Much of this site on chorismate mutase from Treponema is made of loops, bordered by short pieces of helix and strand. Charged groups, amides and exposed backbone lie beside nonpolar side chains, so a binder must cover the greasy patches without stripping water from polar groups and leaving them unpaired.

Target sequence: MQKRLYSIRGASCAENTAESITDAVREMCSKLFRENSISGDDIVNIIFSMTADLDALNAATALRRADTGTDTSSVPLFTAQEASIKGMLPKVIRVMITAYLPEGTKVKPVYINGAQALRPDFAQS

Starting antibody Fv: VH: QLQLQESGPGLVKPSETLTLTCTVSGGSISSGNYFWVWIRQPPGKGLEWIGHILYRGITFYNPSLKSRVTVSVDTSKNQFSLKLNSVAATDTALYYCARDNLYGTEYGIDIWGQGTLVTVSS VL: QSALTQPASVSGSPGQSITISCTGTSSDIGGYDLVSWYQQHPGKAPELMIYKVSTRPSGVSDRFSGSKSGNTASLTISGLQAEDEADYYCSSLTESLTEVFGGGTKLTVL

Structure prediction before any mutation:
């Protein structure tokens, strides 16, 4: 069975507290790992972005501390500040997971806690 | 069948804080991806959106009211609440709580409370 | 954030069609398909008539239809009936996940 790289996206709103950011990252990443059957050994990296109004905790740190049911302790993590652009959704943590999955997999993005309301078809062109 | 009921004082003095509570019955506030919404309507005037909250506590507010408004949720009591500081006569209105869908096949504010009239007067 | 612009009143005779406009910006109506319409009879809470620009909830008459072009959404009521006399409000979710209502339109059926 041949595997290839896929990019799997997610987003969640949060309040600017360490507790809310942690809860958002745990929920979003747990759903992404479960719904796409992602094994920690197959993950190349995980990249987060955060809007400027979310500065209480680094999303990568939140993932390191969270119990998501998937071991990502050896996965490279990176967090960027989201560009401030007109029309940008506030209070948002975004994630992109690069992982090996079986060729032909239909990836399932996760948009929760308000993030889906403005971009319900974000994964489409 | 889910229902919403506003409760709180009908009369509040100027400069004081208005607190209203919405009780959710016939369903759980913790279910689904819904906004729990506060809307008001001054007598003889139109609807004004105040703010809404996701059950996990994430809030969004009308920019014109943001400095005075707090919306909160208590999932253990199946309730959400509005707090409006420093009220004035212009805050006299019928206050509704409501449910707004975020996704699924039925978007929009599909369930409304009966409304509760709040008068700001000395 | 600005209120959406609706005409203050419209009128029509029984059996006619009328259209109520709702104008916003690219940050609300123009940018997203999350426009709703509400009917409010005197002394009652508003009722959702249209959502996602053009979709009717179950139980709403097919005489009610919605559309949008650019920054303007429209509610059309065909076959006007006396019970359609009410206040009508549009609303839109904004790019900031806030909601904005129009000023309301009083429909008179004569």

All structures and changes in binding described here come from computation, not from experiment. HC and LC mark the binder's heavy and light chains, and numbering is sequential along each chain.

In the starting model, HC CDR2 lies against target Cys13, Ala14, Glu15, Lys91 and Asn113, and HC Arg56 forms a salt bridge with target Glu27. The LC meets the target around Gly87 to Pro90, Gly114 and Leu118. This design begins as the current lead.

## Design 1: HC L54F

HC L54F ranks lower than the current lead. HC Leu54, in CDR2, rests against target Asn113, whereas the phenylalanine variant cannot be placed reliably on the target. A rigid ring may need more room than this spot offers, and leucine stays.

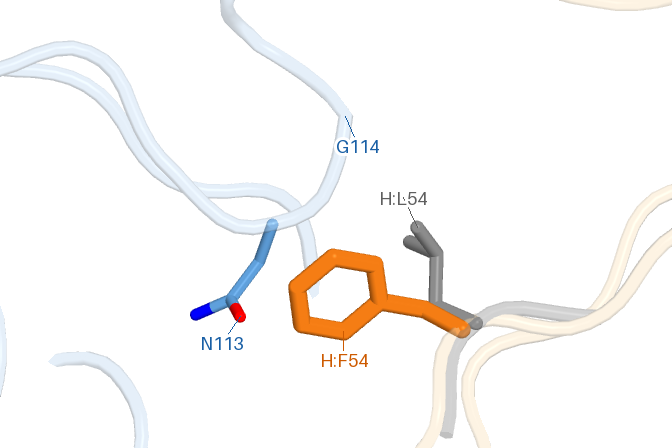
HC L54F beside target Asn113 and Gly114, with the old side chain gray, the new one orange and target residues blue. Here and below, any dashes link polar atoms that lie close in one sampled model; the text goes by what most predictions agree on, which may be fewer bonds.

## Design 2: HC L102Q

With HC L102Q, predicted affinity decreases. HC Leu102, in CDR3, only grazes target Gly114, Gln116 and Ala117, yet glutamine leaves the binding geometry uncertain. Such faint contacts do not readily explain the loss, and the mutation is dropped.

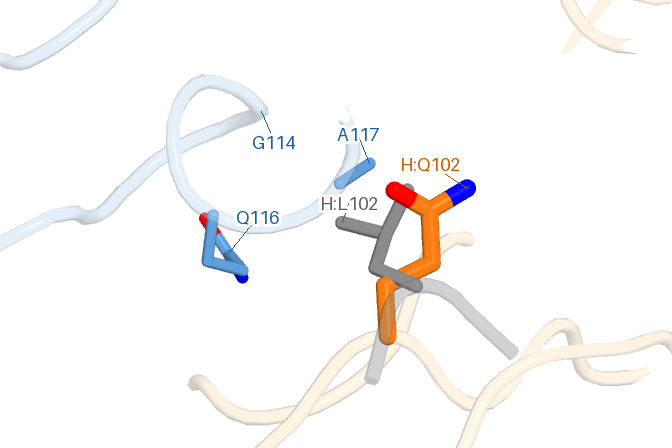
HC L102Q near target Gly114, Gln116 and Ala117.

## Design 3: HC G32S

HC G32S makes the modelled interaction much stronger. HC Gly32, in CDR1, has no lasting contact with the target. Serine hydrogen-bonds to target Glu27 and lies against Ile112 and Asn113, while its backbone bonds to the backbone of target Asn113 and to Gln116. The hydroxyl suits a carboxylate partner, and replacing flexible glycine probably also steadies the loop for backbone pairing.

Elsewhere, HC Asn33 gains a hydrogen bond to target Gln116, LC Leu34 meets target Ala117, and LC Tyr32 shifts from target Leu118 to Leu89. HC Ile58 loses touch with target Asn113, as does HC Phe60 with target Cys13. This design becomes the current lead.

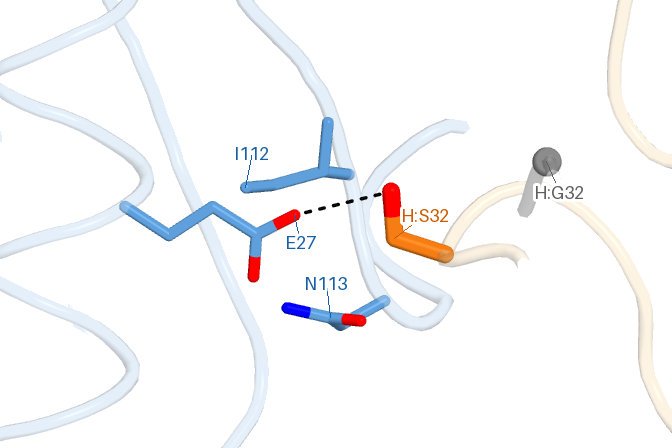
HC G32S with target Glu27, Ile112 and Asn113, the old binder laid onto the new pose.

## Design 4: HC L102K

HC L102K is predicted to be very harmful. In the current lead HC Leu102 sits against target Gln116, but with lysine no dependable arrangement of the complex emerges. Since glutamine also fares poorly, the position seems to prefer a nonpolar side chain, perhaps because polar groups are costly to shield from water there. Leucine is retained.

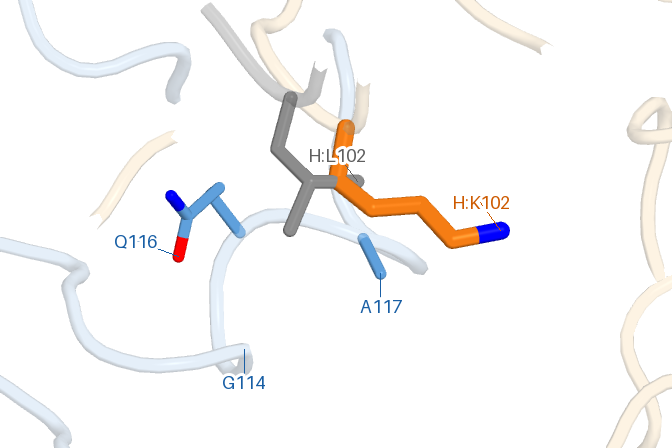
HC L102K near target Gly114, Gln116 and Ala117.

## Design 5: HC Y103T

Predicted affinity increases with HC Y103T. The CDR3 tyrosine makes no consistent target contact, whereas threonine forms a hydrogen bond with target Gln124, backbone to backbone. HC Phe60 also regains target Cys13. Because the new bond uses main-chain atoms, the smaller, branched side chain probably acts indirectly, by letting the loop approach the target's C-terminal tail. The mutation is carried forward.

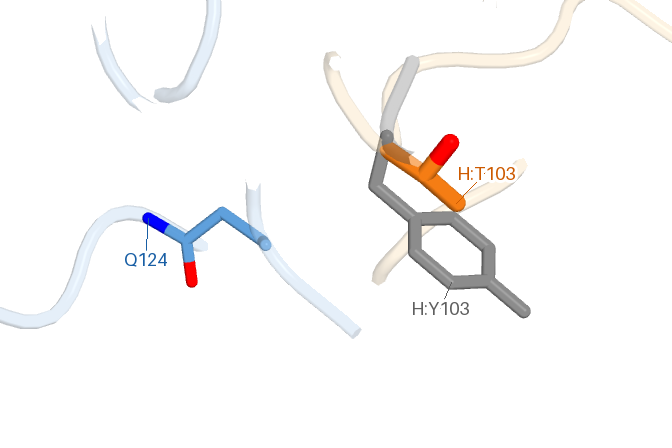
HC Y103T beside target Gln124.

## Design 6: HC Y107W

HC Y107W is superior by the score. HC Tyr107, also in CDR3, just brushes target Gln116 and Ala117. Tryptophan settles against both and reaches target Pro120, and HC Asn33 gains a hydrogen bond to the backbone of target Ser125. The broader indole plausibly covers the alanine methyl and the proline ring better than a phenol can. The current lead now carries HC G32S/Y103T/Y107W.

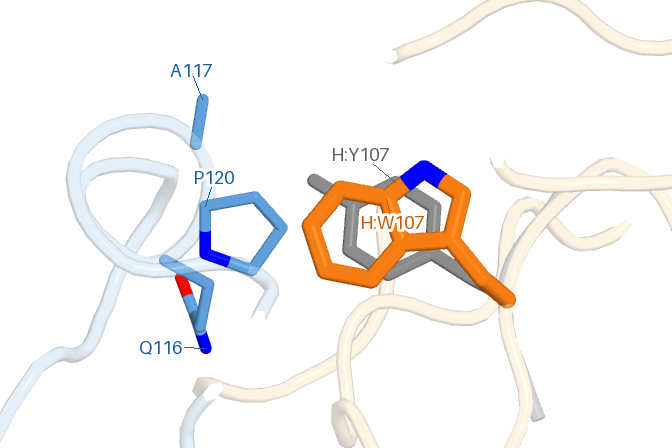
HC Y107W with target Gln116, Ala117 and Pro120.

## Design 7: LC S96L

LC S96L leaves the ranking about where it is. Serine and leucine at this CDR3 position both skim target Pro90, although nearby LC Leu93 comes to rest on target Leu89 in the variant. Extra hydrocarbon seems to earn little when it does not itself fit closely against the target. The current lead keeps serine.

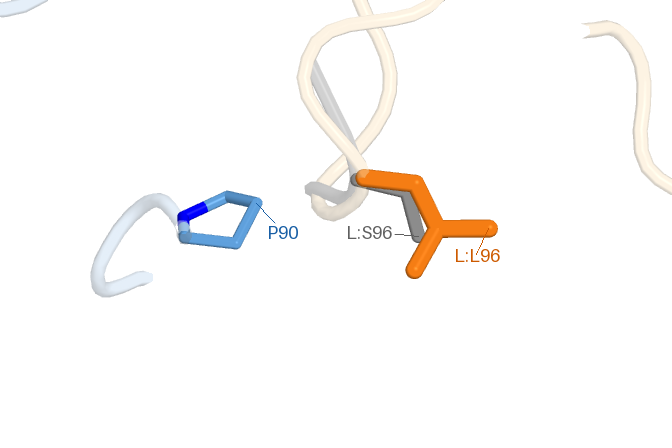
LC S96L beside target Pro90.

## Design 8: HC F60L

HC F60L ranks far lower. The ring of HC Phe60, in CDR2, lies against target Cys13 and Lys91, and the leucine variant yields no trustworthy model of the complex. A flat aromatic face suits both a polarizable sulfur and the methylenes of lysine. Leucine is also hydrophobic, so reach and shape are the likely difference, and phenylalanine stays.

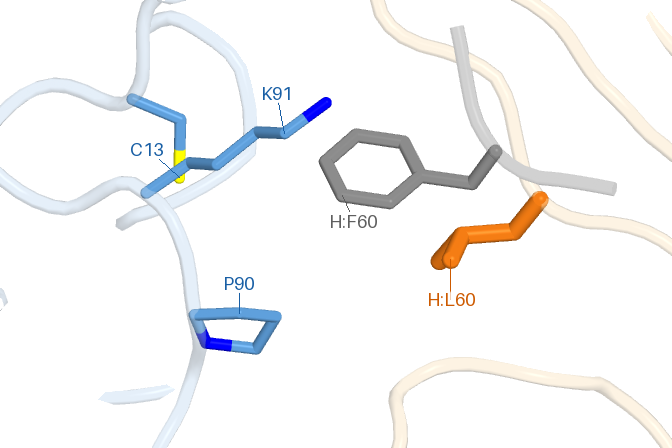
HC F60L with target Cys13, Pro90 and Lys91.

## Design 9: HC N33Q

HC N33Q is predicted to be harmless but brings no clear gain. HC Asn33, in CDR1, hydrogen-bonds to target Gln116 and the backbone of Ser125, and the longer amide keeps only the Gln116 bond. The link to the target's terminal residue therefore appears to be worth little, as might be expected at a mobile chain end. Asparagine remains.

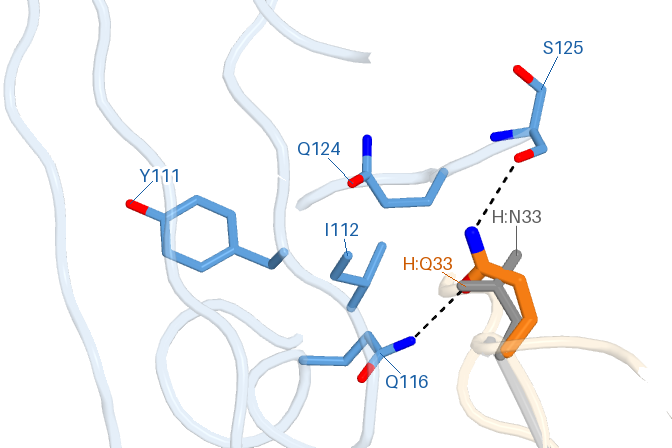
HC N33Q among target Tyr111, Ile112, Gln116, Gln124 and Ser125.

## Design 10: LC S96G

Predicted affinity is essentially unchanged by LC S96G. Glycine, like serine, makes only glancing contact with target Pro90. HC Asn33 loses its bond to target Ser125 and LC Tyr32 its packing against target Leu89, at no evident cost. With glycine, serine and leucine performing alike, side-chain size seems unimportant here. The mutation is not adopted.

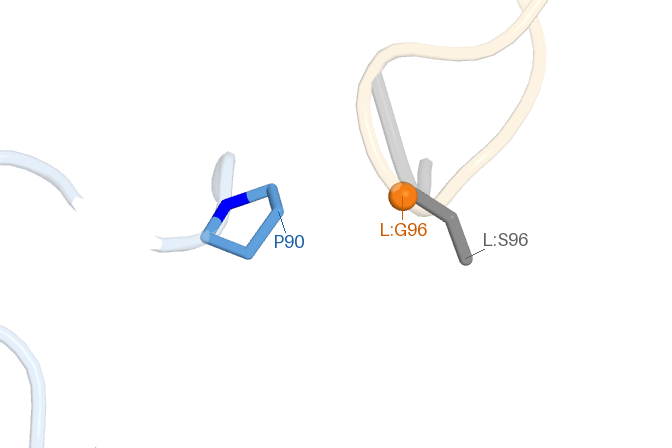
LC S96G beside target Pro90.

## Design 11: HC S32N

HC S32N ranks about level with the current lead. Asparagine preserves the hydrogen bond to target Glu27, the contact with Ile112 and the backbone-mediated bonds to Asn113 and Gln116. Next door, HC Asn33 trades its bond to target Ser125 for contact with Gln124. Serine and asparagine can each donate a hydrogen bond and are less flexible than glycine, which may be why either serves. Serine is kept.

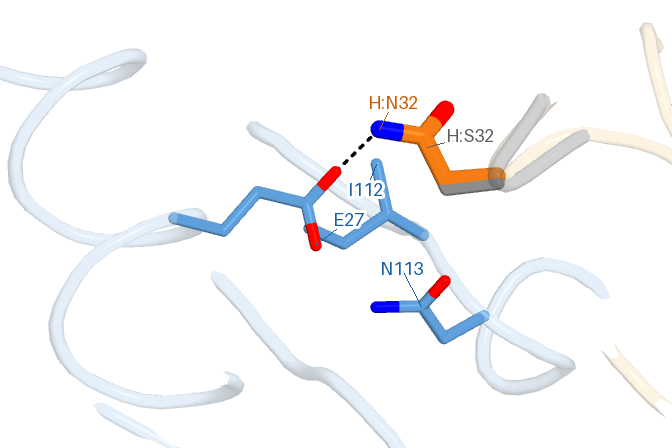
HC S32N with target Glu27, Ile112 and Asn113.

## Design 12: HC T105A

The modelled interaction holds roughly steady with HC T105A. HC Thr105, in CDR3, leans on target Ala123, which alanine hardly reaches, and the bond from HC Asn33 to target Ser125 again disappears. These particular contacts with the tail seem dispensable. The current lead is unchanged.

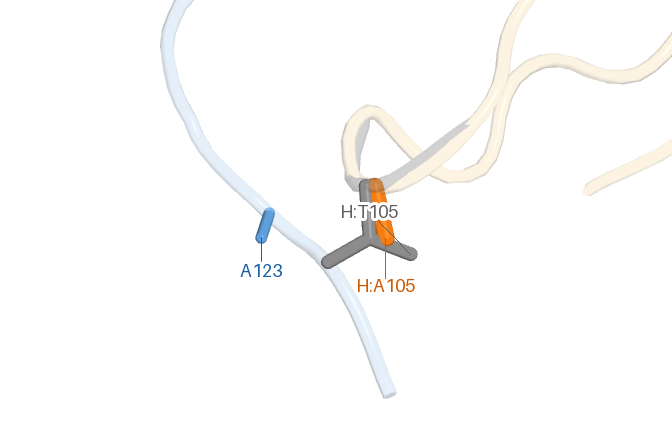
HC T105A beside target Ala123.

## Design 13: HC I58Q

With HC I58Q, the modelled interaction gets much weaker. HC Ile58, in CDR2, fits against target Cys13, Ala14 and Glu15. Glutamine still touches Ala14 and Glu15 and adds a hydrogen bond to the Ala14 backbone, but gives up Cys13. Neighbouring HC Thr59 loses its backbone and side-chain bonds to target Glu15, and LC Leu97 replaces HC Phe35 against target Gly114.

The new hydrogen bond apparently cannot repay the lost nonpolar contact and the disturbed bonds beside it. Isoleucine stays.

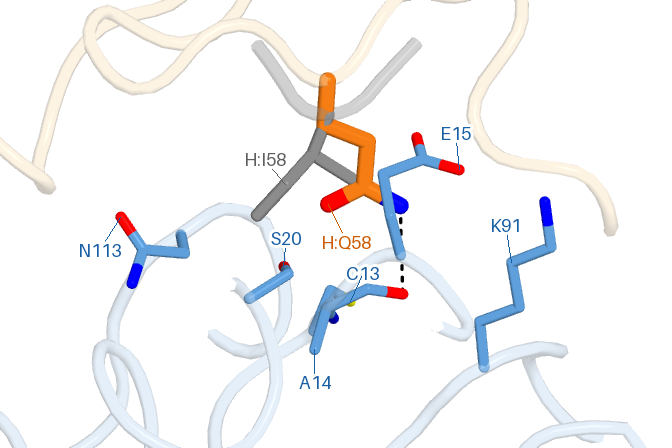
HC I58Q among target Cys13, Ala14, Glu15, Ser20, Lys91 and Asn113.

## Design 14: LC L93E

LC L93E is inferior by the score. LC Leu93, in CDR3, lightly touches target Leu89 and Ala117, while glutamate holds no stable contact. LC Glu95 gains a hydrogen bond to the backbone of target Gly87, which does not make up the difference. An unpaired carboxylate is probably a poor neighbour for these nonpolar residues, and the mutation is set aside.

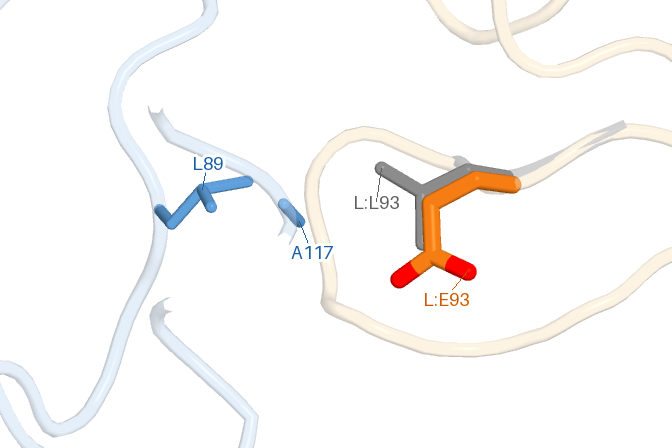
LC L93E near target Leu89 and Ala117.

## Design 15: HC L54Y

Predicted affinity decreases sharply with HC L54Y. Where HC Leu54 contacts target Asn113, tyrosine leaves the binder without a well-defined placement. Phenylalanine does the same, which points to aromatic bulk as the shared problem. The two mutations are made in different leads, so the larger loss cannot simply be blamed on the hydroxyl. Leucine is retained.

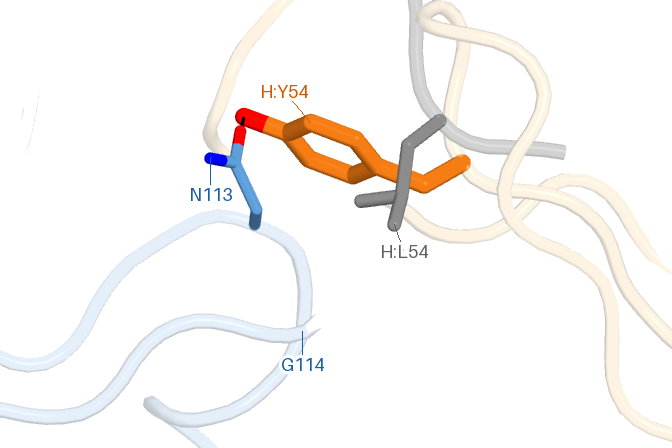
HC L54Y beside target Asn113 and Gly114.

## What the target asks of a binder

The best design overall carries HC G32S/Y103T/Y107W. It ranks far higher than the start, and its interface is predicted with confidence.

Its sequence: VH: QLQLQESGPGLVKPSETLTLTCTVSGGSISSSNYFWVWIRQPPGKGLEWIGHILYRGITFYNPSLKSRVTVSVDTSKNQFSLKLNSVAATDTALYYCARDNLTGTEWGIDIWGQGTLVTVSS VL: QSALTQPASVSGSPGQSITISCTGTSSDIGGYDLVSWYQQHPGKAPELMIYKVSTRPSGVSDRFSGSKSGNTASLTISGLQAEDEADYYCSSLTESLTEVFGGGTKLTVL

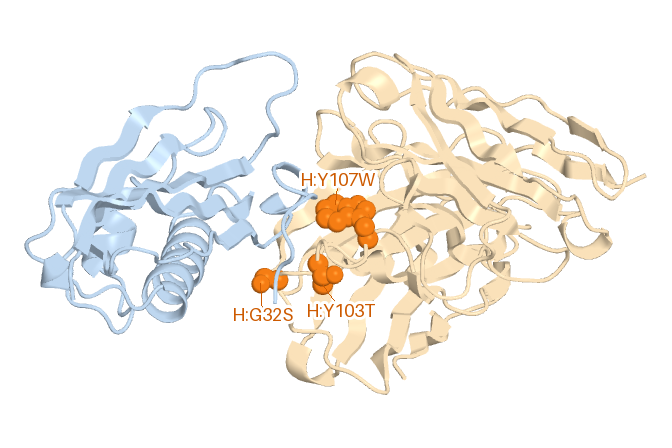
The whole final complex, with the target pale blue, the binder pale orange and the side chains that differ from the start as orange spheres.

The predictions favor an interface carried mainly by the HC. In CDR1 they call for a small hydrogen-bond donor at HC position 32, serine or asparagine, which engages target Glu27 while its backbone pairs with target Asn113. Either amide at HC position 33 can serve target Gln116. In CDR2 they favor nonpolar side chains of particular shapes: HC Leu54 against target Asn113, HC Ile58 over target Cys13 to Glu15, and aromatic HC Phe60 against target Cys13 and Lys91. HC Arg56 and Thr59 add polar contacts, though neither is varied here.

In HC CDR3, the preferred residues are leucine at 102 beside target Gln116, threonine at 103 with its backbone bond to target Gln124, and tryptophan at 107 across target Gln116, Ala117 and Pro120. The LC adds contacts around target Leu89, Pro90 and Pro120, while LC position 96 and HC position 105 tolerate the substitutions tried.

The predictions argue against glycine at HC 32, aromatic rings at HC 54, leucine in place of the ring at HC 60, and polar or charged replacements for HC Ile58, HC Leu102 and LC Leu93.